Substitutions in a nanobody against an ABM domain-containing protein

The target was an ABM domain-containing protein, or one domain of it: MSQRVVLIVDWVAKAGQAHAVRQYLKTMVPLTHQEPGNLQYDVLEDPENENAFVLYEVYKDQAGFEAHCSSDYFKANVLEGALPLLEKRERRILHPAKGV

The starting nanobody, numbered sequentially rather than by an antibody scheme, was: QVQLVESGGGSVQAGGSLRLSCAASGQTSLLVGMGWFRQAPGKEREGVAALNLDINKPYYADSVKGRFTVSLDNAKNTVYLQMNSLKPEDTALYYCAAGKRLVSLPSGPEEVDYWGQGTQVTVSA

The two are predicted to dock like this:
Amino acid sequence: MSQRVVLIVDWVAKAGQAHAVRQYLKTMVPLTHQEPGNLQYDVLEDPENENAFVLYEVYKDQAGFEAHCSSDYFKANVLEGALPLLEKRERRILHPAKGV
Amino acid sequence: QVQLVESGGGSVQAGGSLRLSCAASGQTSLLVGMGWFRQAPGKEREGVAALNLDINKPYYADSVKGRFTVSLDNAKNTVYLQMNSLKPEDTALYYCAAGKRLVSLPSGPEEVDYWGQGTQVTVSA
Repeated sequence: MSQRVVLIVDWVAKAGQAHAVRQYLKTMVPLTHQEPGNLQYDVLEDPENENAFVLYEVYKDQAGFEAHCSSDYFKANVLEGALPLLEKRERRILHPAKGV
Repeated sequence: QVQLVESGGGSVQAGGSLRLSCAASGQTSLLVGMGWFRQAPGKEREGVAALNLDINKPYYADSVKGRFTVSLDNAKNTVYLQMNSLKPEDTALYYCAAGKRLVSLPSGPEEVDYWGQGTQVTVSA
């Protein structure tokens, strides 16, 4: 049985880079929403830290998550675009809890 | 800054096995890939195996598929290369590699941001 893949991702932009990081995320949002395997892709801001972003992502299964990470726009906008501008990237990969 | 420390190299007869380890320290949360390159005498450094850390997906050079396995221990920030059915042509200096763009093979050395010092693997006929 396939199960949903949930990600909570913390990004912290390098000083002075938050606007540039935001532009890459702005490009990513509509492209990710069009993926057959994506169920949710929210970009959240921290009102206490202009450089901090949280990504909340849900994919219908592992194949959907892998398709997202393997896309040409993920490579261009995340790996080659935003990631060099970050000082921190931490991810938690989670599944729906059983028995709740 | 990321530091990579390899271990596990050595000498073995053909058909034998070795397991290489690469411990990563420093700002490892920004790494997207880790993997292994090798360089035989008189040859260019070539990619052997890579692990896309974002999806935990391995990639292998054709010459090692089915014999080598790359894996990750997240708790130790350590990537392993299990090398089985070793051949004399596997003899080389093996380097741990990591980077923000090292996500698959074939990747060249230019995709690597951090290198280890290398560990020698020698396979006798």

All structures and effects on binding described here were inferred from computational predictions, not measured.

Against the target, the Val32Gln and Asn52His variant was predicted to perform worse than the reference, initially the starting design. In the binder, Val32 of CDR1 had packed against target Leu79, while Asn52 of CDR2 had no consistent partner. The variant could not be placed reliably, so its contacts were unknown. A polar glutamine may have been a poor match for the leucine.

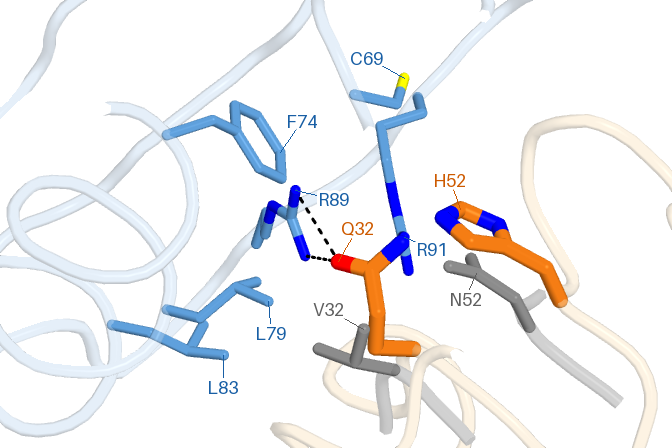
Val32Gln and Asn52His near target Cys69 and Leu79, with old side chains in gray, new ones in orange and target residues in blue. Dashes in these pictures mark polar contacts in a single prediction; the discussion ignores those that don't recur across predictions.

The predicted effect of Ser29Val with Val32Gln on binding was strongly negative. Binder Ser29, in CDR1, had only grazed target Arg89 and Glu90, so it had little to lose directly. The binding geometry became uncertain, and suspicion again fell on replacing the hydrophobic partner of target Leu79.

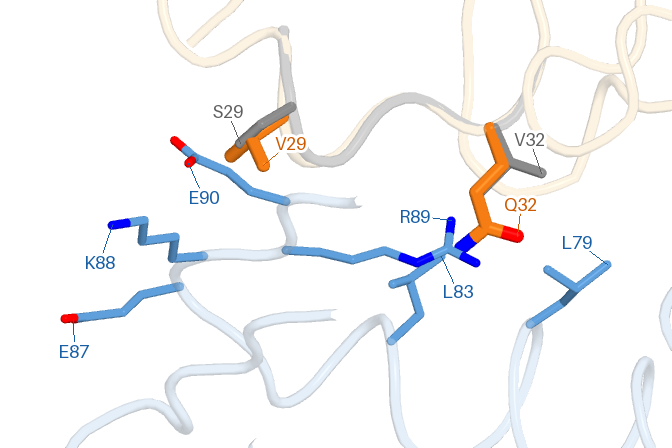
Ser29Val and Val32Gln, superimposed on the reference pose, near target Leu79, Arg89 and Glu90.

In simulations of the complex, the Leu30Phe and Asp54Trp variant was predicted to bind far less favorably than the reference. Binder Leu30 had rested against target Glu87, Lys88 and Arg89. Asp54, in CDR2, had formed salt bridges with Arg89 and Arg91 on a target strand, along with packing and a backbone hydrogen bond to Arg91. No dependable arrangement emerged, plausibly because tryptophan removed the negative charge those arginines favored.

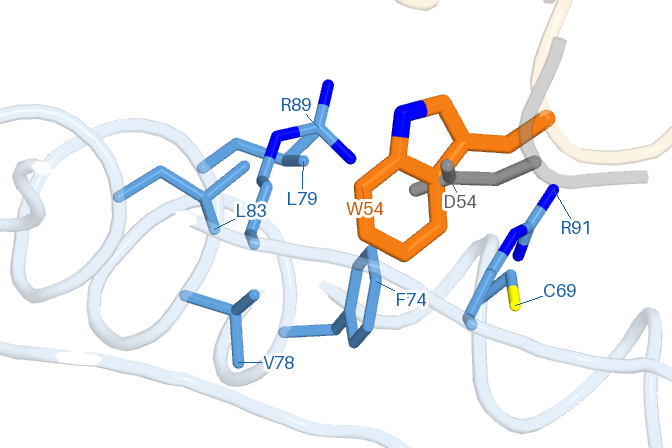
Asp54Trp near target Phe74, Arg89 and Arg91.

The Ile55Pro and Val103Leu variant was expected to perform much worse than the reference. Binder Ile55 had lain against Phe65, Glu66 and Cys69 on a target helix, whereas Val103 in CDR3 only brushed target Leu79. The new contacts were unresolved, but proline has less reach than isoleucine and constrains the backbone, which could have disturbed CDR2.

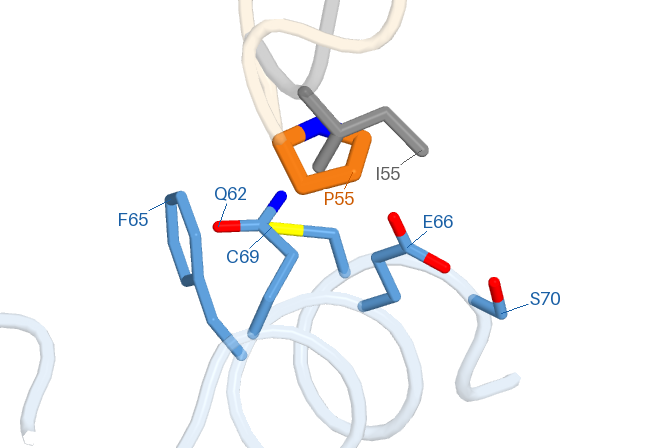
Ile55Pro near target Phe65, Glu66 and Cys69.

Ser29Tyr with Asp54Lys had a large negative effect on computed binding. The model found no trustworthy fit. Tyrosine added bulk at a marginal contact, but the likelier problem was lysine, which put a positive charge where the binder's aspartate had paired with target Arg89 and Arg91.

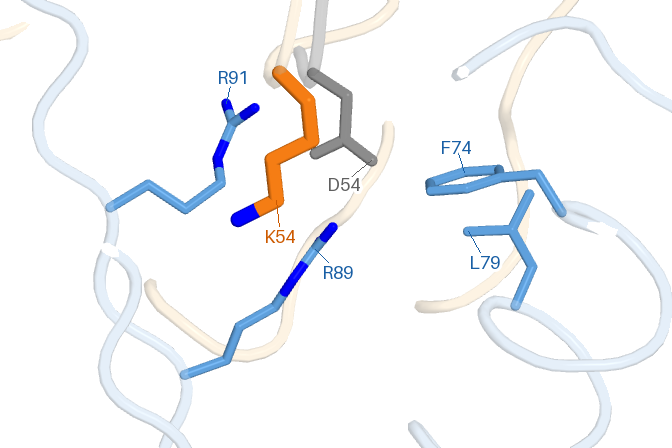
Asp54Lys, overlaid on the reference pose, near target Arg89 and Arg91.

In complex with the target, the Ser29Asn and Leu30Phe variant was predicted to bind less favorably than the reference. Both substitutions enlarged CDR1 side chains beside the target's Glu87 to Glu90 stretch, and the pose became doubtful. A rigid phenyl ring may have fitted there less well than leucine, although the asparagine could also have contributed.

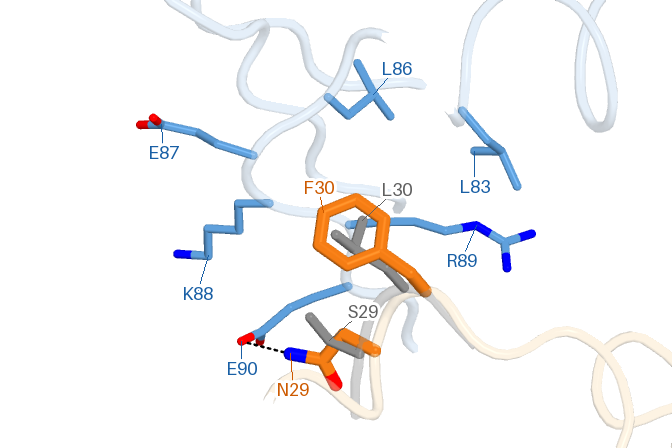
Ser29Asn and Leu30Phe near target Glu87, Lys88, Arg89 and Glu90.

Against the target, the Ser29Val and Val32Ser variant was predicted to perform far worse than the reference. Its placement was unreliable. Serine is small, so excess length alone could not explain the results at binder position 32. Like glutamine it is polar, suggesting that target Leu79 preferred a nonpolar neighbor.

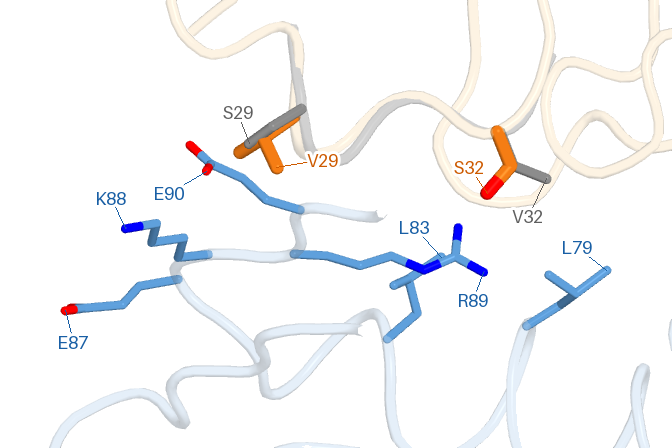
Ser29Val and Val32Ser, superimposed on the reference pose, near target Leu79 and Arg89.

The expected effect of Ile55Tyr with Lys57Asp on binding was sharply negative. Binder Lys57, in CDR2, had lightly touched target Glu66, so aspartate risked repulsion. Tyrosine, like proline, may have lacked the shape that let Ile55 sit against target Phe65 and Cys69. Without a credible model of the complex, neither explanation could be singled out.

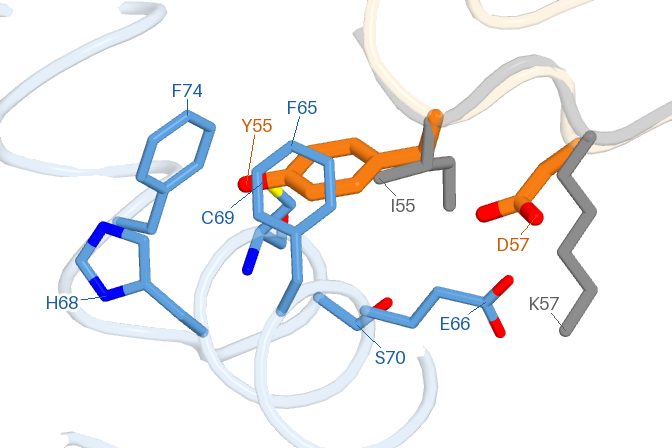
Ile55Tyr and Lys57Asp, overlaid on the reference pose, near target Phe65, Glu66 and Cys69.

In simulations, the Leu30Phe and Lys57Arg variant was predicted to bind less favorably than the reference. Arginine preserved the binder's positive charge near target Glu66, yet the pose was still uncertain. Phe30 had now lost alongside several different substitutions, which suggested, without proving, that it was a poor replacement for the leucine against target Glu87 to Arg89.

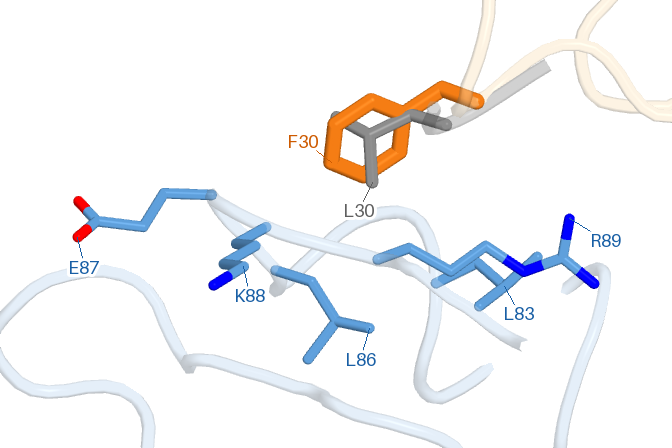
Leu30Phe near target Glu87, Lys88 and Arg89.

The Leu53Trp and Asp54Lys variant was predicted to perform much worse than the reference. Binder Leu53 had met target Arg91 through a backbone hydrogen bond, which need not depend on side-chain identity. The new interface could not be defined. Tryptophan may have crowded CDR2, but charge reversal beside the target's arginines was again the simpler explanation.

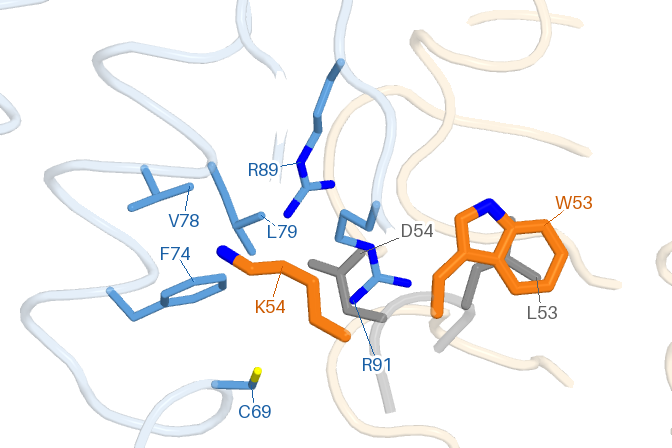
Leu53Trp and Asp54Lys, superimposed on the reference pose, near target Arg89 and Arg91.

The predicted effect of Ser29Val with Lys100Asn on binding was positive. Binder Lys100, in CDR3, had only skimmed Leu79, Leu83 and Pro84 on a helical part of the target. Asn100 packed against Leu79 and hydrogen-bonded to its backbone, so a short, neutral amide seemed to suit this largely nonpolar patch better than a long, charged chain. Binder Arg101 also gained packing with target Lys75 and Glu80, while Leu30 lost its packing on target Lys88 and Leu53 its hydrogen bond to target Arg91.

Val29 made only glancing contact with target Arg89. The contacts therefore pointed toward Asn100, though neither substitution was tested alone. Both were carried forward in the new reference.

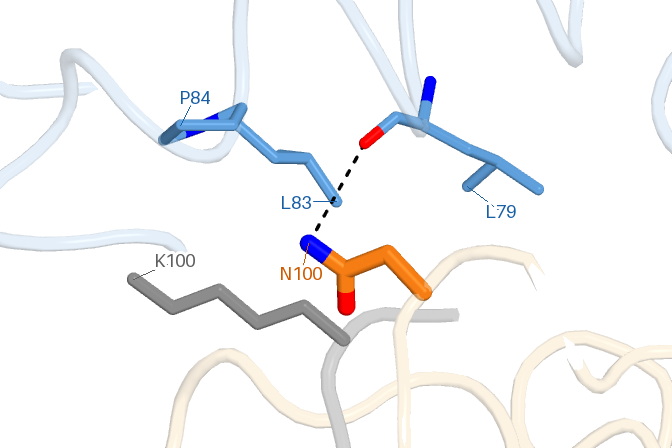
Lys100Asn near target Leu79, Leu83 and Pro84.

On this background, the Val32Gln and Asn52His variant was expected to bind far less favorably than the reference. Binder Val32 had still been packing against target Leu79, and Asn52 still lacked a steady partner. The pose again became indeterminate, so the new CDR3 contacts evidently did not compensate for this pair.

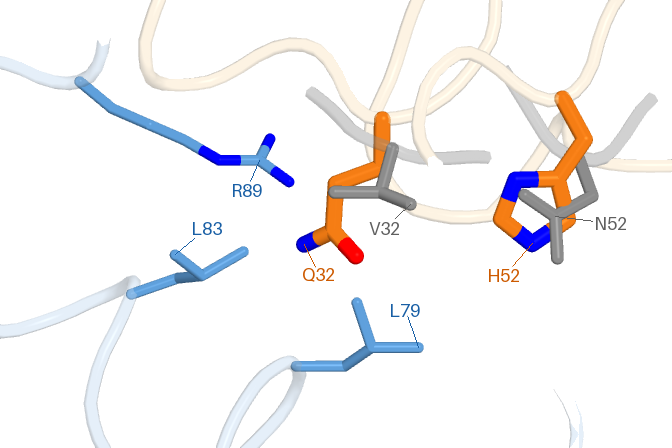
Val32Gln and Asn52His near target Leu79, Leu83 and Arg89.

Against the target, the Leu31Arg and Val32Gln variant was expected to perform far worse than the reference. Binder Leu31, in CDR1, had made no lasting contact with the target. The variant had no convincing placement, and giving up the packing between Val32 and target Leu79 remained the most consistent explanation.

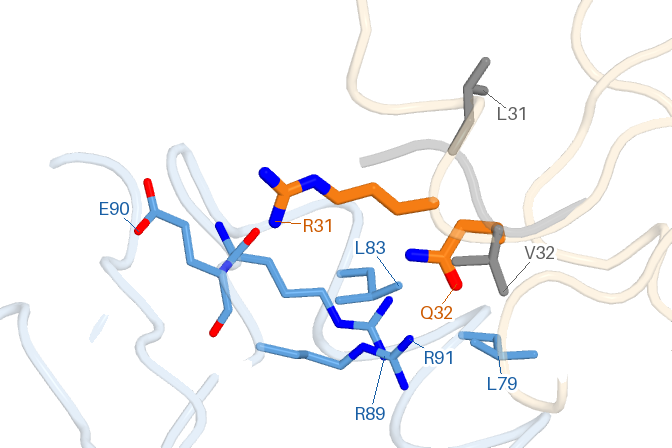
Leu31Arg and Val32Gln, overlaid on the reference pose, near target Leu79 and Arg89.

Asn100Val with Arg101Pro had a strongly negative effect on predicted binding. Valine has no side-chain group to hydrogen-bond with the backbone of target Leu79, and proline lacks the long chain that Arg101 had laid against target Lys75 and Glu80. Either loss, or a reshaped CDR3, could have accounted for the poorly determined complex.

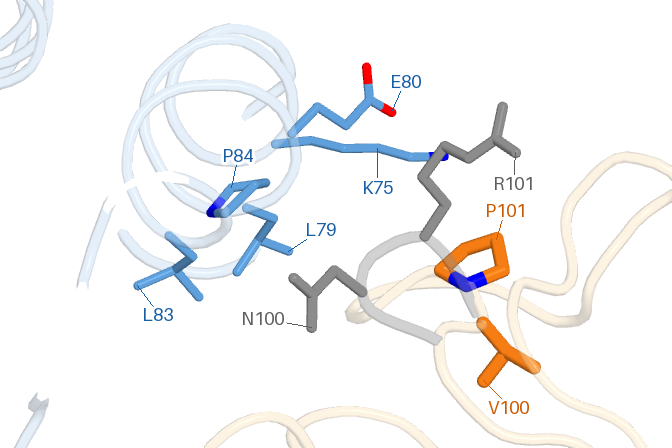
Asn100Val and Arg101Pro, superimposed on the reference pose, near target Lys75, Leu79 and Glu80.

In simulations, the Leu53Asp and Asp54Trp variant was predicted to bind much less favorably than the reference. Binder Leu53 by then only grazed target Arg91. The pair effectively moved the negative charge back one position, and no reliable pose resulted. A nearby acid apparently could not stand in for the salt bridges of Asp54, at least with tryptophan beside it.

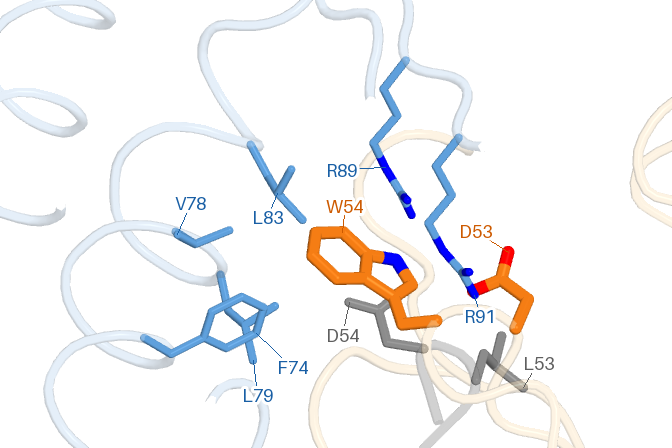
Leu53Asp and Asp54Trp near target Arg89 and Arg91.

The Leu53Val and Asp54Tyr variant was predicted to perform far worse than the reference. Valine was a modest change at a light contact, so tyrosine was the likelier cause. An aromatic ring can stack with arginine, but it cannot form salt bridges to target Arg89 and Arg91, and the model settled on no clear alternative.

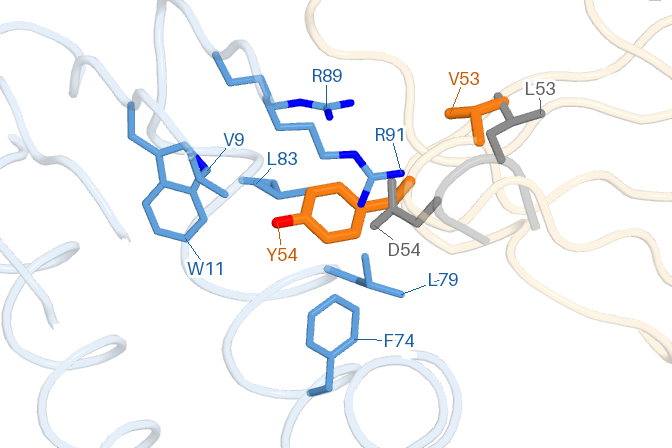
Leu53Val and Asp54Tyr near target Arg89 and Arg91.

The computed effect of Asp54Asn with Ile55Pro on binding was large and negative. Asparagine kept roughly the shape of the binder's aspartate without its charge, while proline replaced the side chain resting on target Phe65, Glu66 and Cys69. The pose was unresolved, and because Pro55 had already appeared in a losing variant, this was not a clean test of charge.

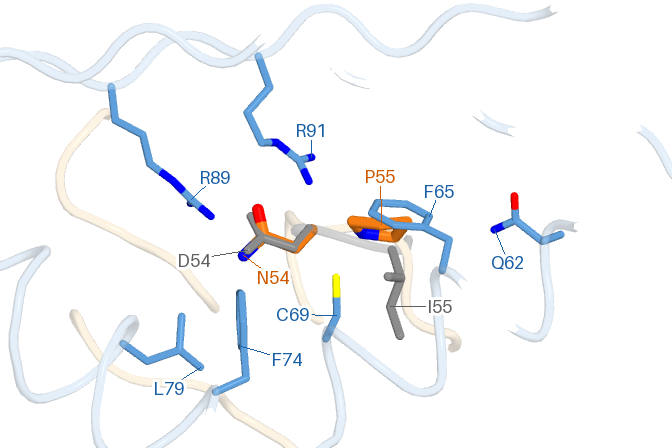
Asp54Asn and Ile55Pro, overlaid on the reference pose, near target Phe65, Cys69, Arg89 and Arg91.

In simulations of the complex, the Leu31Arg and Asn52His variant was predicted to bind far more favorably than the reference. Where binder Asn52 had no steady partner, His52 hydrogen-bonded to the backbone of target Cys69, perhaps because its imidazole reached slightly farther. Arg31, like the leucine before it, made no stable contact, so any contribution from it was unexplained. Elsewhere, binder Val29 gained packing with target Leu83 and Arg89, and Leu30 with target Pro84.

Both substitutions were kept, and their shares of the gain could not be separated. Each had previously lost when paired with Val32Gln, which strengthened the inference that the glutamine had been responsible.

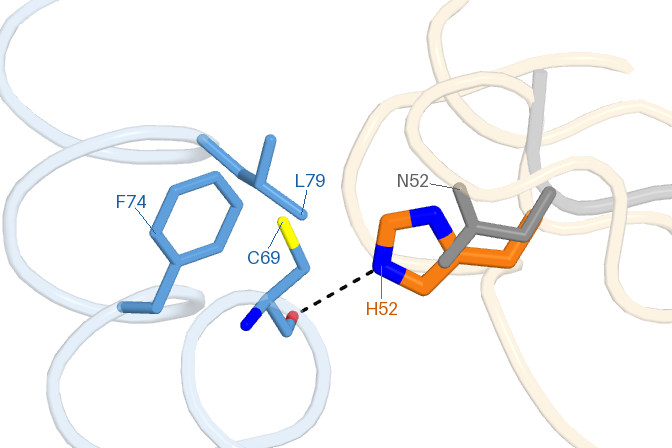
Asn52His near target Cys69, Phe74 and Leu79.

That variant, carrying Ser29Val, Leu31Arg, Asn52His and Lys100Asn, was the best overall, with a confidently modelled interface and far better predicted binding than the starting design: QVQLVESGGGSVQAGGSLRLSCAASGQTVLRVGMGWFRQAPGKEREGVAALHLDINKPYYADSVKGRFTVSLDNAKNTVYLQMNSLKPEDTALYYCAAGNRLVSLPSGPEEVDYWGQGTQVTVSA

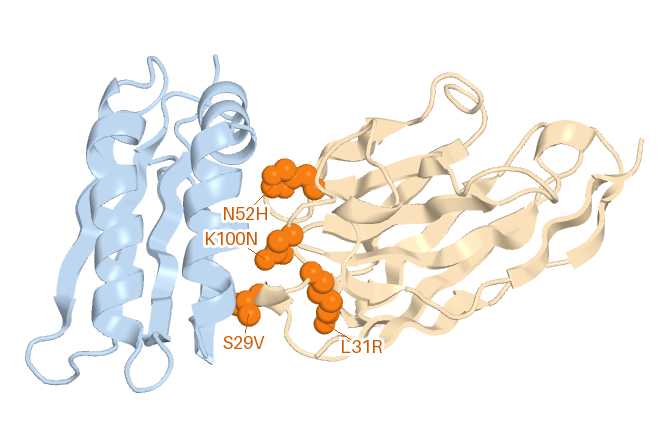
The final complex, with the target in pale blue, the binder in pale orange and side chains that differ from the start as orange spheres.

For this target, the predictions favored an aspartate at binder position 54 to pair with target Arg89 and Arg91, and aliphatic side chains for its hydrophobic patches. In the final model, binder Ile55 covered target Phe65, Glu66 and Cys69, Val32 met Leu79, Val103 met Lys75 and Leu79, Val29 met Leu83 and Arg89, and Leu30 met Pro84. The predictions also favored polar residues able to reach the target's helical backbone, namely His52 at Cys69 and Asn100 at Leu79. The long side chain of binder Arg101 lay against target Lys75 and Glu80, with a backbone hydrogen bond to Lys75 as well.

The predictions disfavored polar residues at binder position 32, loss of the acid at 54, proline or tyrosine at 55, phenylalanine at 30, and valine at 100 together with proline at 101. Because every variant combined two substitutions, these preferences remained inferences, best supported at positions 32 and 54. The favorable variants both kept the existing anchors and changed only residues that had made little or no contact.